# Nanobody variants against a Micrarchaeota PIN domain nuclease

Target, a PIN domain nuclease (possibly one domain of the protein) from unclassified Candidatus Micrarchaeota: MLYFTDSYALIEFIGGNKGYEGYFTGENDIITTKLNLLELYYFLISRYSEEKAEEYFASFLPKVVELEDEHLKDGAKFRFTHKKQNILYIDAIGYELACSMKIKFLTGDKEFEGMPNVEFINGR

Starting nanobody: QLQLVESGGGLVQAGGSLRLSCTASGSYVNAGWFRQGPGKEREFVAYIVVSDGRTYYADSVKGRFTISRDNAKNTLYLQMNSLKSEDTAVYYCAAIDEADPERSVWGKGTRVTVSS

Computed backbone of the complex, before any changes:
């Protein structure tokens, strides 16, 4: 199965969370966007080092799907209709992209728990 | 059970073109092309949603590769243009069986070698 991973899922996988390992290997595979890699890079320089950030950015770059103008507009519309929720633009874009591709949005962000098309993994 | 058979791989010079085919024995809802280069992990290349015809590409191949489908032949294509040495890989077709949507089905792969 192909899954869209948000930045949360990438961070949990890098941190060794066994609940995420099966999505990245075997019959499963992941994709993400360069915006999610931006968030990952920031997290890694903040908590580890620029060397680690460069390493993981490069390793996930082959998993990046290209964003089209429509994907950005869909993300903006989603956030507008859910503006009372604390959903960031990058998550809204990723969620809408996953829905348009008919693949699951893999996340541990509780804002998405119970939404359609979500593969929710508790962060613990 | 859905079966997928890739063909069209081979040796091609850098800058050249090649078209891969994937013939399916049954119906699927989504399908894509993946590749595994020497000593590398498998990576996403291109994807198509059957119901609306939308296509999606890995950032590294956008503008050079085109995924398409011939409904009458139940065949998925990957047109690869402007090939580079880093495109050398075994290319796999994968699809989600309409009859068993919880499981993806993979072809055996077809080898593409891009010489400099």
């Amino acid at each position: 199965m192909l899954y869209f991973t948000d930045s949360y899922a990438l961070i949990e996988f890098i941190g060794g969370n066994k609940g995420y390992e099966g999505y990245f290997t075997g019959e499963n595979d992941i994709i993400t966007t360069k915006l999610n890699l931006l968030e990952l890079y920031y997290f890694l320089i903040s908590r580890y080092s620029e060397e680690k950030a460069e390493e993981y950015f490069a390793s996930f770059l082959p998993k990046v799907v290209e964003l089209e103008d429509e994907h950005l507009k869909d993300g903006a519309k989603f956030r507008f209709t859910h503006k009372k929720q604390n959903i960031l633009y990058i998550d809204a874009i990723g969620y809408e992209l996953a829905c348009s591709m008919k693949i699951k949005f893999l996340t541990g962000d509780k804002e998405f728990e119970g939404m359609p098309n979500v593969e929710f993994i508790n962060g613990r | 059970q859905l079966q997928l058979v890739e063909s069209g791989g081979g040796l091609v010079q850098a800058g050249g073109s090649l078209r891969l085919s994937c013939t399916a024995s049954g119906s699927y809802v989504n399908a894509g092309w993946f590749r595994q280069g020497p000593g590398k992990e498998r990576e996403f290349v291109a994807y198509i949603v059957v119901s609306d015809g939308r296509t999606y590409y890995a950032d590294s191949v956008k503008g050079r590769f085109t995924i398409s489908r011939d409904n009458a032949k139940n065949t998925l294509y990957l047109q690869m243009n402007s090939l580079k040495s880093e495109d050398t890989a075994v290319y796999y077709c994968a699809a989600i069986d309409e009859a068993d949507p919880e499981r993806s089905v993979w072809g055996k792969g077809t080898r593409v070698t891009v010489s400099s």

The site centred on a hydrophobic patch formed by target L2, I31, V65, L97 and M101. Around it lay the target's N-terminal M1, acidic D29, E66, E70 and D74, and basic K34, K63, K102 and K104. The starting binder covered the patch with F34, F44, Y47, V49 and Y56, while its R42, R54, D59 and K62 made salt bridges at the rim.

All structures and binding outcomes here came from prediction, not measurement. Numbering is sequential along each chain and follows no antibody scheme, and all changes were in the binder.

## 1. N30R + R103T

Binder N30 hydrogen-bonded to the backbone of target K102, and R103 grazed target M1 and E27. The design ranked far lower than the start. It had no reliable pose, so the contacts could not explain the drop.

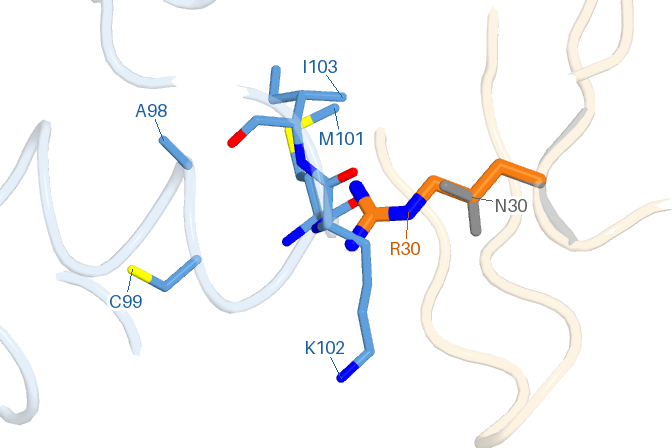
N30R laid onto the earlier pose near target M101 and K102, with the old side chain gray, the new one orange and target residues blue. Only one of the repeated predictions is pictured each time, with dashes for its possible hydrogen bonds; the discussion ignores those that don't recur across predictions.

## 2. E102D + S104M

Binder E102 lay at the fringe of target M1, whose backbone formed a hydrogen bond with binder S104. The calculation favored this pair, and it became the best design so far. D102 stayed peripheral, while M104 rested against target M1. Nonpolar contact may have been worth more than the hydrogen bond, though neither change was tested alone.

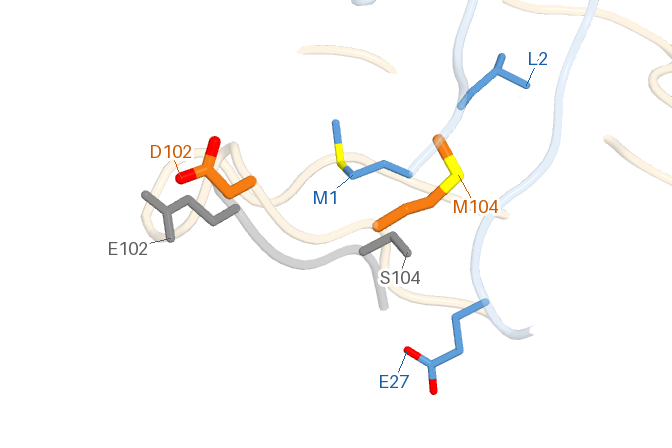
S104M and E102D with target M1, L2 and E27.

## 3. N30W + Y47H

Binder N30 now only brushed target M101 and K102, while Y47 lay against target L2 and M101. This design ranked far below design 2 and could not be placed with confidence. Tryptophan may have been too bulky, or histidine too polar for the patch.

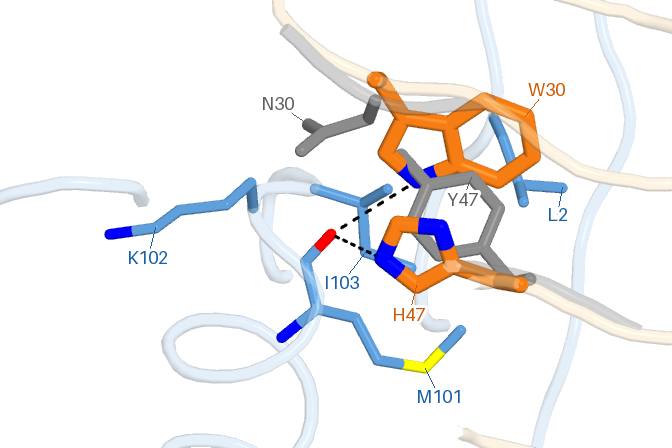
N30W and Y47H with target L2, M101 and K102.

## 4. V29I + N30A

Binder V29 had no stable partner on the target, and N30 skimmed target M101 and K102. The result was strongly disfavored relative to design 2. I29 found no partner either, A30 hardly reached target M101, and binder D59 lost its backbone hydrogen bond to target V64. That distant loss hinted at a shifted binder, but the local contacts explained little.

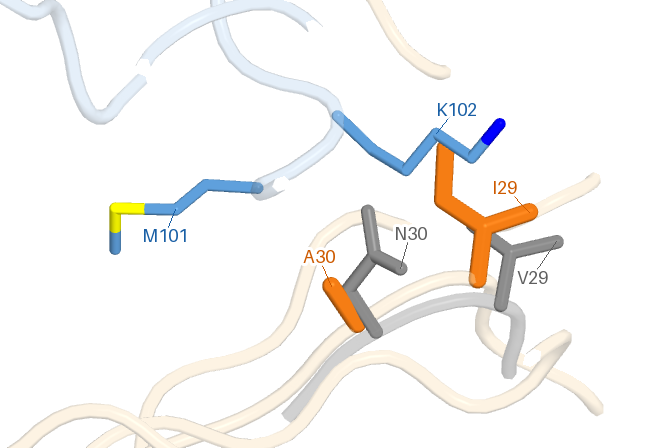
N30A and V29I beside target M101 and K102.

## 5. N30M + P101N

Both original residues made only glancing contact, N30 with target M101 and K102, and P101 with target M1. The ranking was about level with design 2, which was retained. M30 leaned on target K102, and N101 remained marginal. Binder F44 gained a backbone hydrogen bond to target P62 as binder D59 lost its own to target V64, so gains and losses may have cancelled.

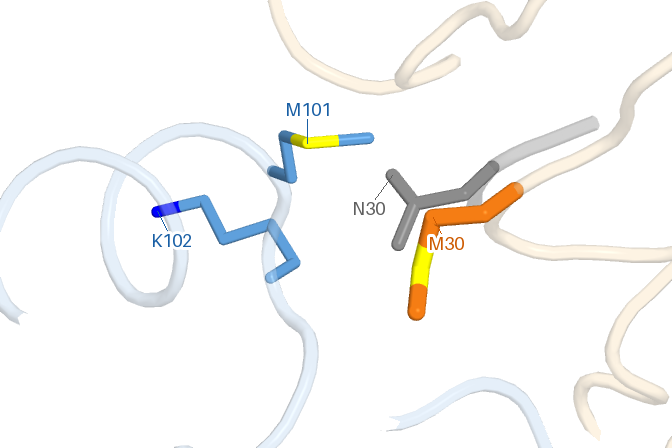
N30M beside target M101 and K102.

## 6. S51R + Y56F

Binder S51 scarcely reached target K102. Y56 nestled among target H71, L97, S100 and M101, hydrogen-bonding to both the side chain and backbone of S100. Against design 2, the variant ranked far lower, with no dependable pose. Phenylalanine lacks the hydroxyl for those bonds, and arginine may also have been repelled by target K102.

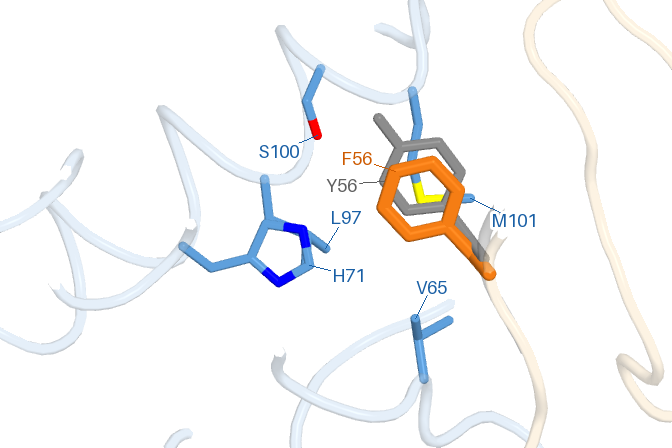
Y56F among target H71, L97, S100 and M101.

## 7. V49S + Y56K

Binder V49 sat against target M101 and K102, and Y56 filled the pocket by target H71 and L97. The calculation strongly disfavored the pair compared with design 2. No convincing complex emerged, plausibly because both changes put polar groups where nonpolar surface had covered target M101.

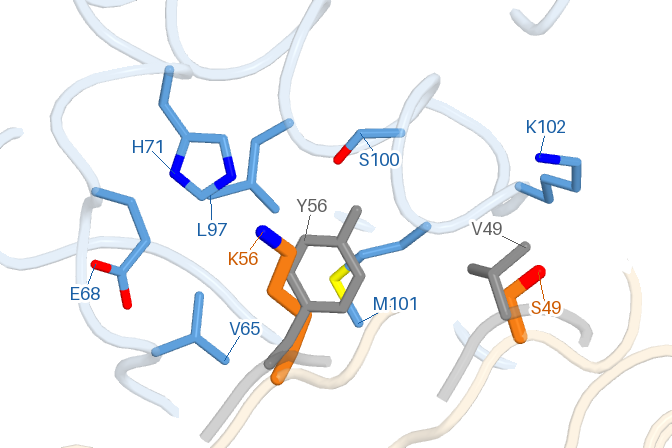
Y56K and V49S with target H71, L97, M101 and K102.

## 8. Y47L + S51Y

Binder Y47 covered target L2 and M101, while S51 lay at the edge of target K102. This design ranked higher than design 2, and both changes were carried forward. L47 kept the contact with target M101, and Y51 had no steady partner. Binder F44 now also reached target M101 and binder N30 bonded to its backbone, although binder R42 lost a hydrogen bond to target N28. The smaller leucine may have let its neighbors settle closer, but its effect was not isolated.

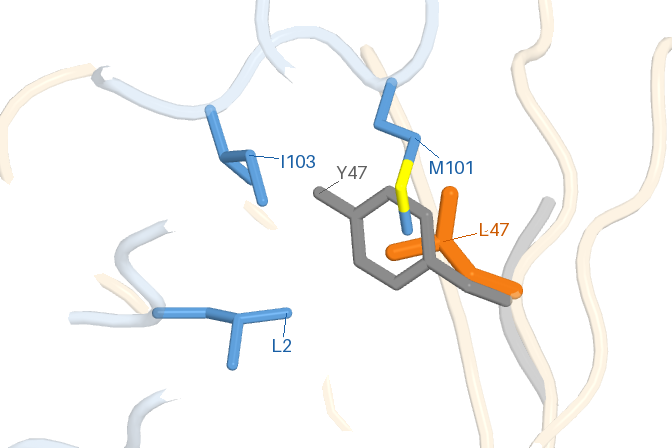
Y47L with target L2, M101 and I103.

## 9. N30A + L47Y

Both positions engaged target M101, N30 by a hydrogen bond to its backbone and L47 by nonpolar contact. The design fell far below design 8 in rank, and its pose was uncertain. Removing the bond while restoring the larger ring may have disturbed the fit there.

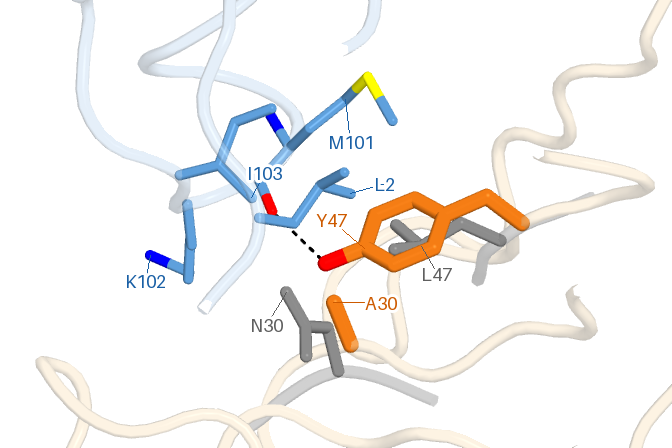
L47Y and N30A with target L2, M101 and K102.

## 10. N30D + Y56W

Binder N30 bonded to the backbone of target M101, and Y56 to target S100. The pair was heavily disfavored against design 8 and gave no trustworthy pose. An aspartate side chain cannot donate a hydrogen bond, and tryptophan probably could not reproduce tyrosine's fit and bonding.

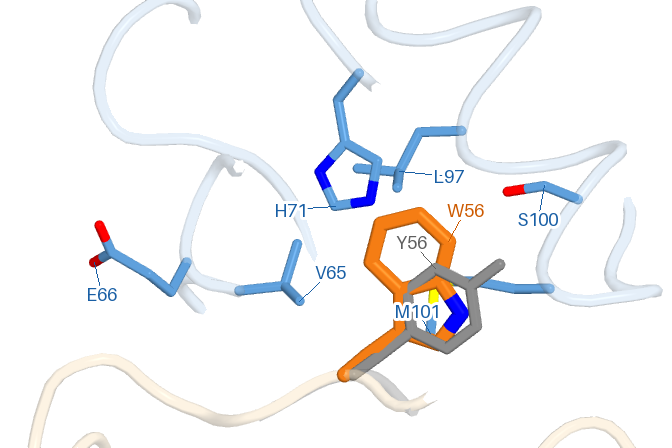
Y56W laid onto the earlier pose among target H71, L97, S100 and M101.

## 11. V49H + M104Y

Binder V49 contacted target M101 and K102, while M104 lay across target M1 and L2. Substituting the two rings gave a much lower rank than design 8. The binding mode was unresolved, though rigid rings might have fitted poorly where aliphatic side chains had sat.

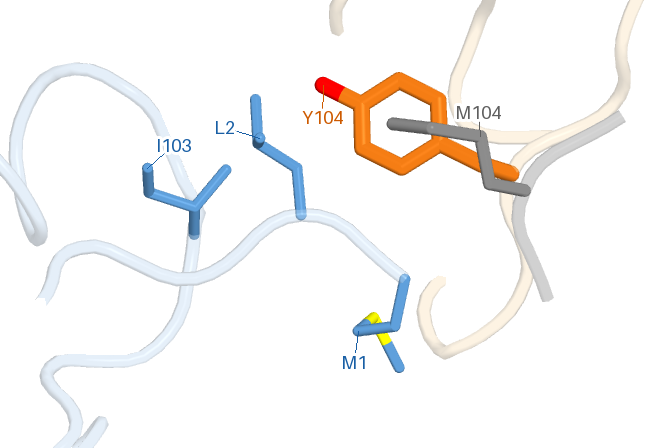
M104Y with target M1, L2 and I103.

## 12. V49S + D102R

Binder V49 rested on target M101 and K102, and D102 just reached target M1. The calculation placed this design far below design 8, without a credible pose. Serine may have given up hydrophobic contact, and arginine may have been ill suited to the target's nearby lysines.

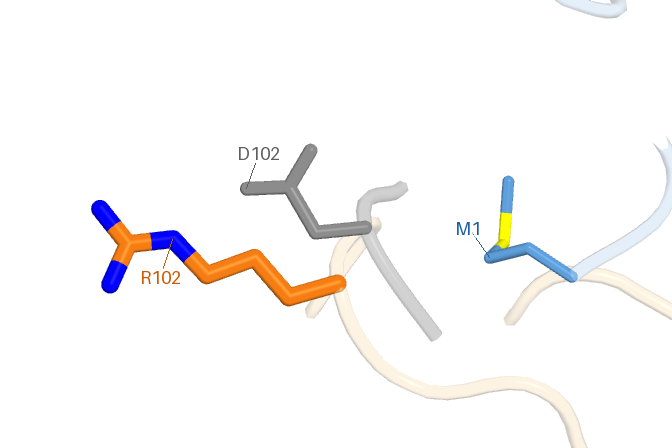
D102R laid onto the earlier pose beside target M1.

## 13. L47D + I96L

Binder L47 pressed against target M101, and I96 against target M1. Relative to design 8, the variant was strongly disfavored. No reliable arrangement was found. Burying a carboxylate on the hydrophobic patch was a likely cost, although the altered branching at binder position 96 could have contributed.

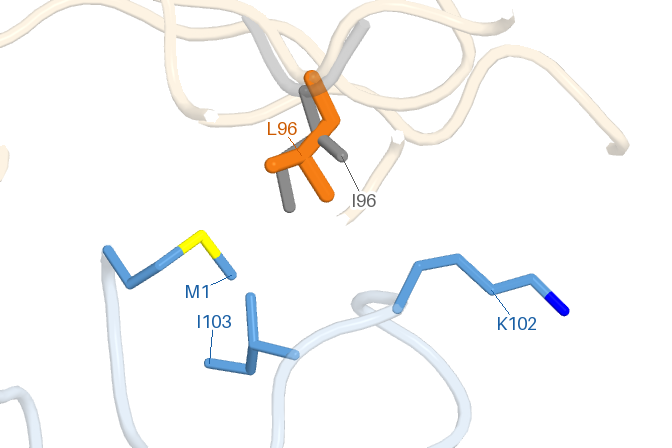
I96L laid onto the earlier pose near target M1, K102 and I103.

## 14. L47Y + M104E

Binder L47 touched target M101, and M104 covered target M1 and L2. This combination ranked far lower than design 8, and its placement was unclear. Glutamate probably suited those nonpolar partners poorly, and the returning tyrosine may have added crowding.

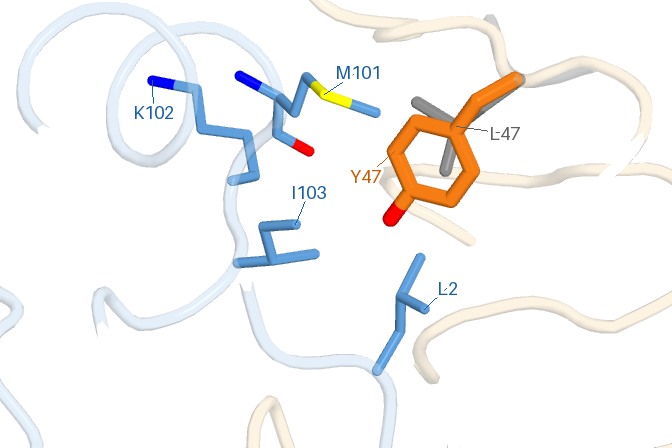
L47Y laid onto the earlier pose near target L2, M101 and I103.

## 15. L47Y + V49Y

Binder L47 and V49 shared target M101, with V49 also touching target K102. Two tyrosines here were strongly disfavored against design 8. Y47 contacted target L2 and M101 and bonded to the latter's backbone, while Y49 kept only target K102. Binder R42 gained hydrogen bonds, but binder F44 lost contact with target M101, and binder Y56 no longer lay snugly on target S100. The added bulk seemingly displaced neighboring side chains.

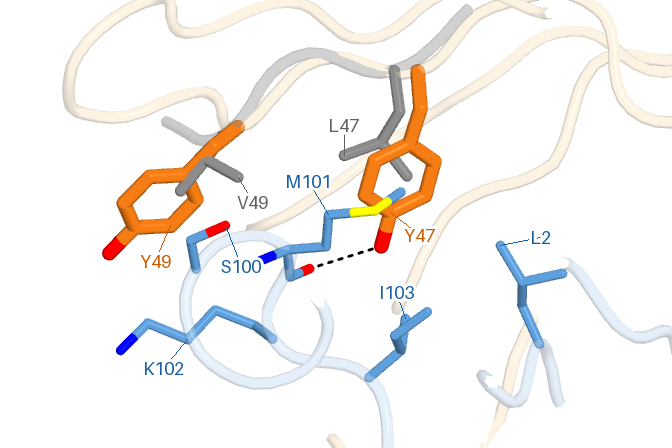
L47Y and V49Y with target L2, S100, M101 and K102.

## 16. N30A + Y51E

Binder N30 hydrogen-bonded to the backbone of target M101, whereas Y51 had no lasting contact. The design ranked higher than design 8 and became the best design so far. E51 formed a salt bridge with target K102, against which binder A30 and I96 now rested. Binder D102 paired with target K104, while binder F44 lost target V65. Since A30 had also appeared in the disfavored designs 4 and 9, charge pairing seemed the likelier source of the gain, though the changes were not separated.

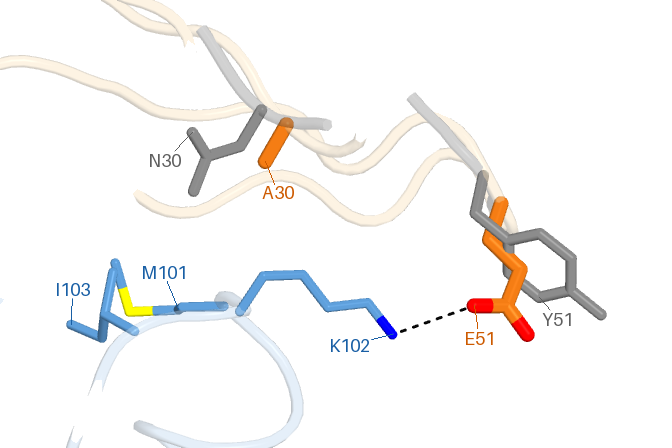
N30A and Y51E with target M101, K102 and I103.

## 17. E51L + R54F

Binder E51 paired with target K102, and R54 with target E70 and D74. With both made hydrophobic, the design ranked far below design 16. Neither new side chain held a steady contact, and binder F34 lost target D29. The missing salt bridges were the probable cause.

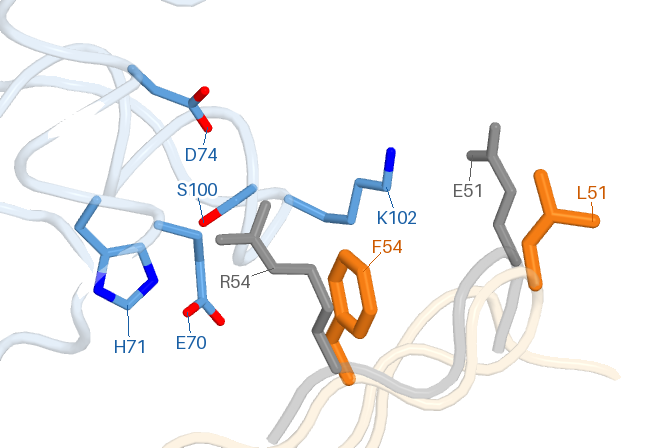
R54F and E51L with target E70, D74 and K102.

## 18. R54K + R103E

Binder R54 bridged target E70 and D74, while R103 grazed target M1. The rank was essentially unchanged, and design 16 was kept. K54 retained only the salt bridge to target E70, and E103 stayed peripheral. A positive charge at binder position 54 apparently sufficed.

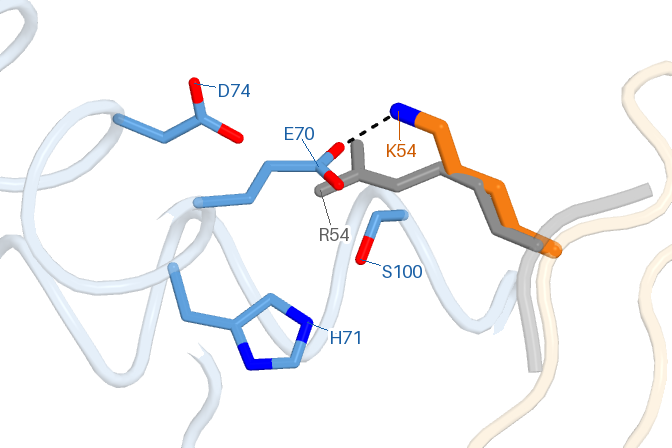
R54K with target E70, H71 and D74.

## The highest-ranked design

Design 16 was the best overall. It ranked far higher than the start, had a confidently predicted interface, and carried N30A + Y47L + S51E + E102D + S104M.

Final nanobody: QLQLVESGGGLVQAGGSLRLSCTASGSYVAAGWFRQGPGKEREFVALIVVEDGRTYYADSVKGRFTISRDNAKNTLYLQMNSLKSEDTAVYYCAAIDEADPDRMVWGKGTRVTVSS

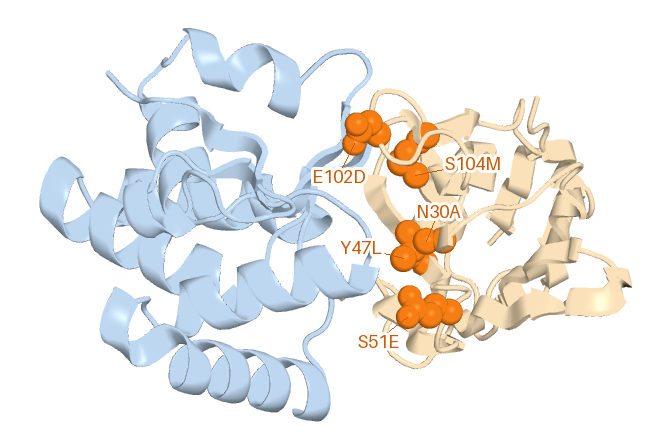
The final complex, with the target pale blue, the binder pale orange and side chains that differ from the start as orange spheres.

## What the predictions favored

Because changes came in pairs, preferences at single positions remained inferences. The predictions favored a close hydrophobic fit around target M101, supplied by binder F44 and the aliphatic L47 and V49. Binder Y56 added a ring and a hydroxyl suited to the pocket at target S100, and every design that replaced it ranked far lower. A flexible, nonpolar M104 on the binder covered target M1 and L2.

At the rim, the calculation favored complementary charges: binder E51 and D102 opposite target K102 and K104, and arginine or lysine at binder position 54 opposite target E70. Binder R42, D59 and K62 made further salt bridges, and binder Y57 and D59 bonded backbone to backbone with target E66 and V64, but these positions were never varied.

The changes to avoid, on these predictions, were polar or bulky residues at binder position 49, histidine or aspartate at 47, tyrosine or glutamate at 104, and hydrophobic replacement of the charges at 51 and 54. Binder position 30 accommodated asparagine, methionine or alanine depending on its neighbors, while designs with arginine, tryptophan or aspartate there were strongly disfavored.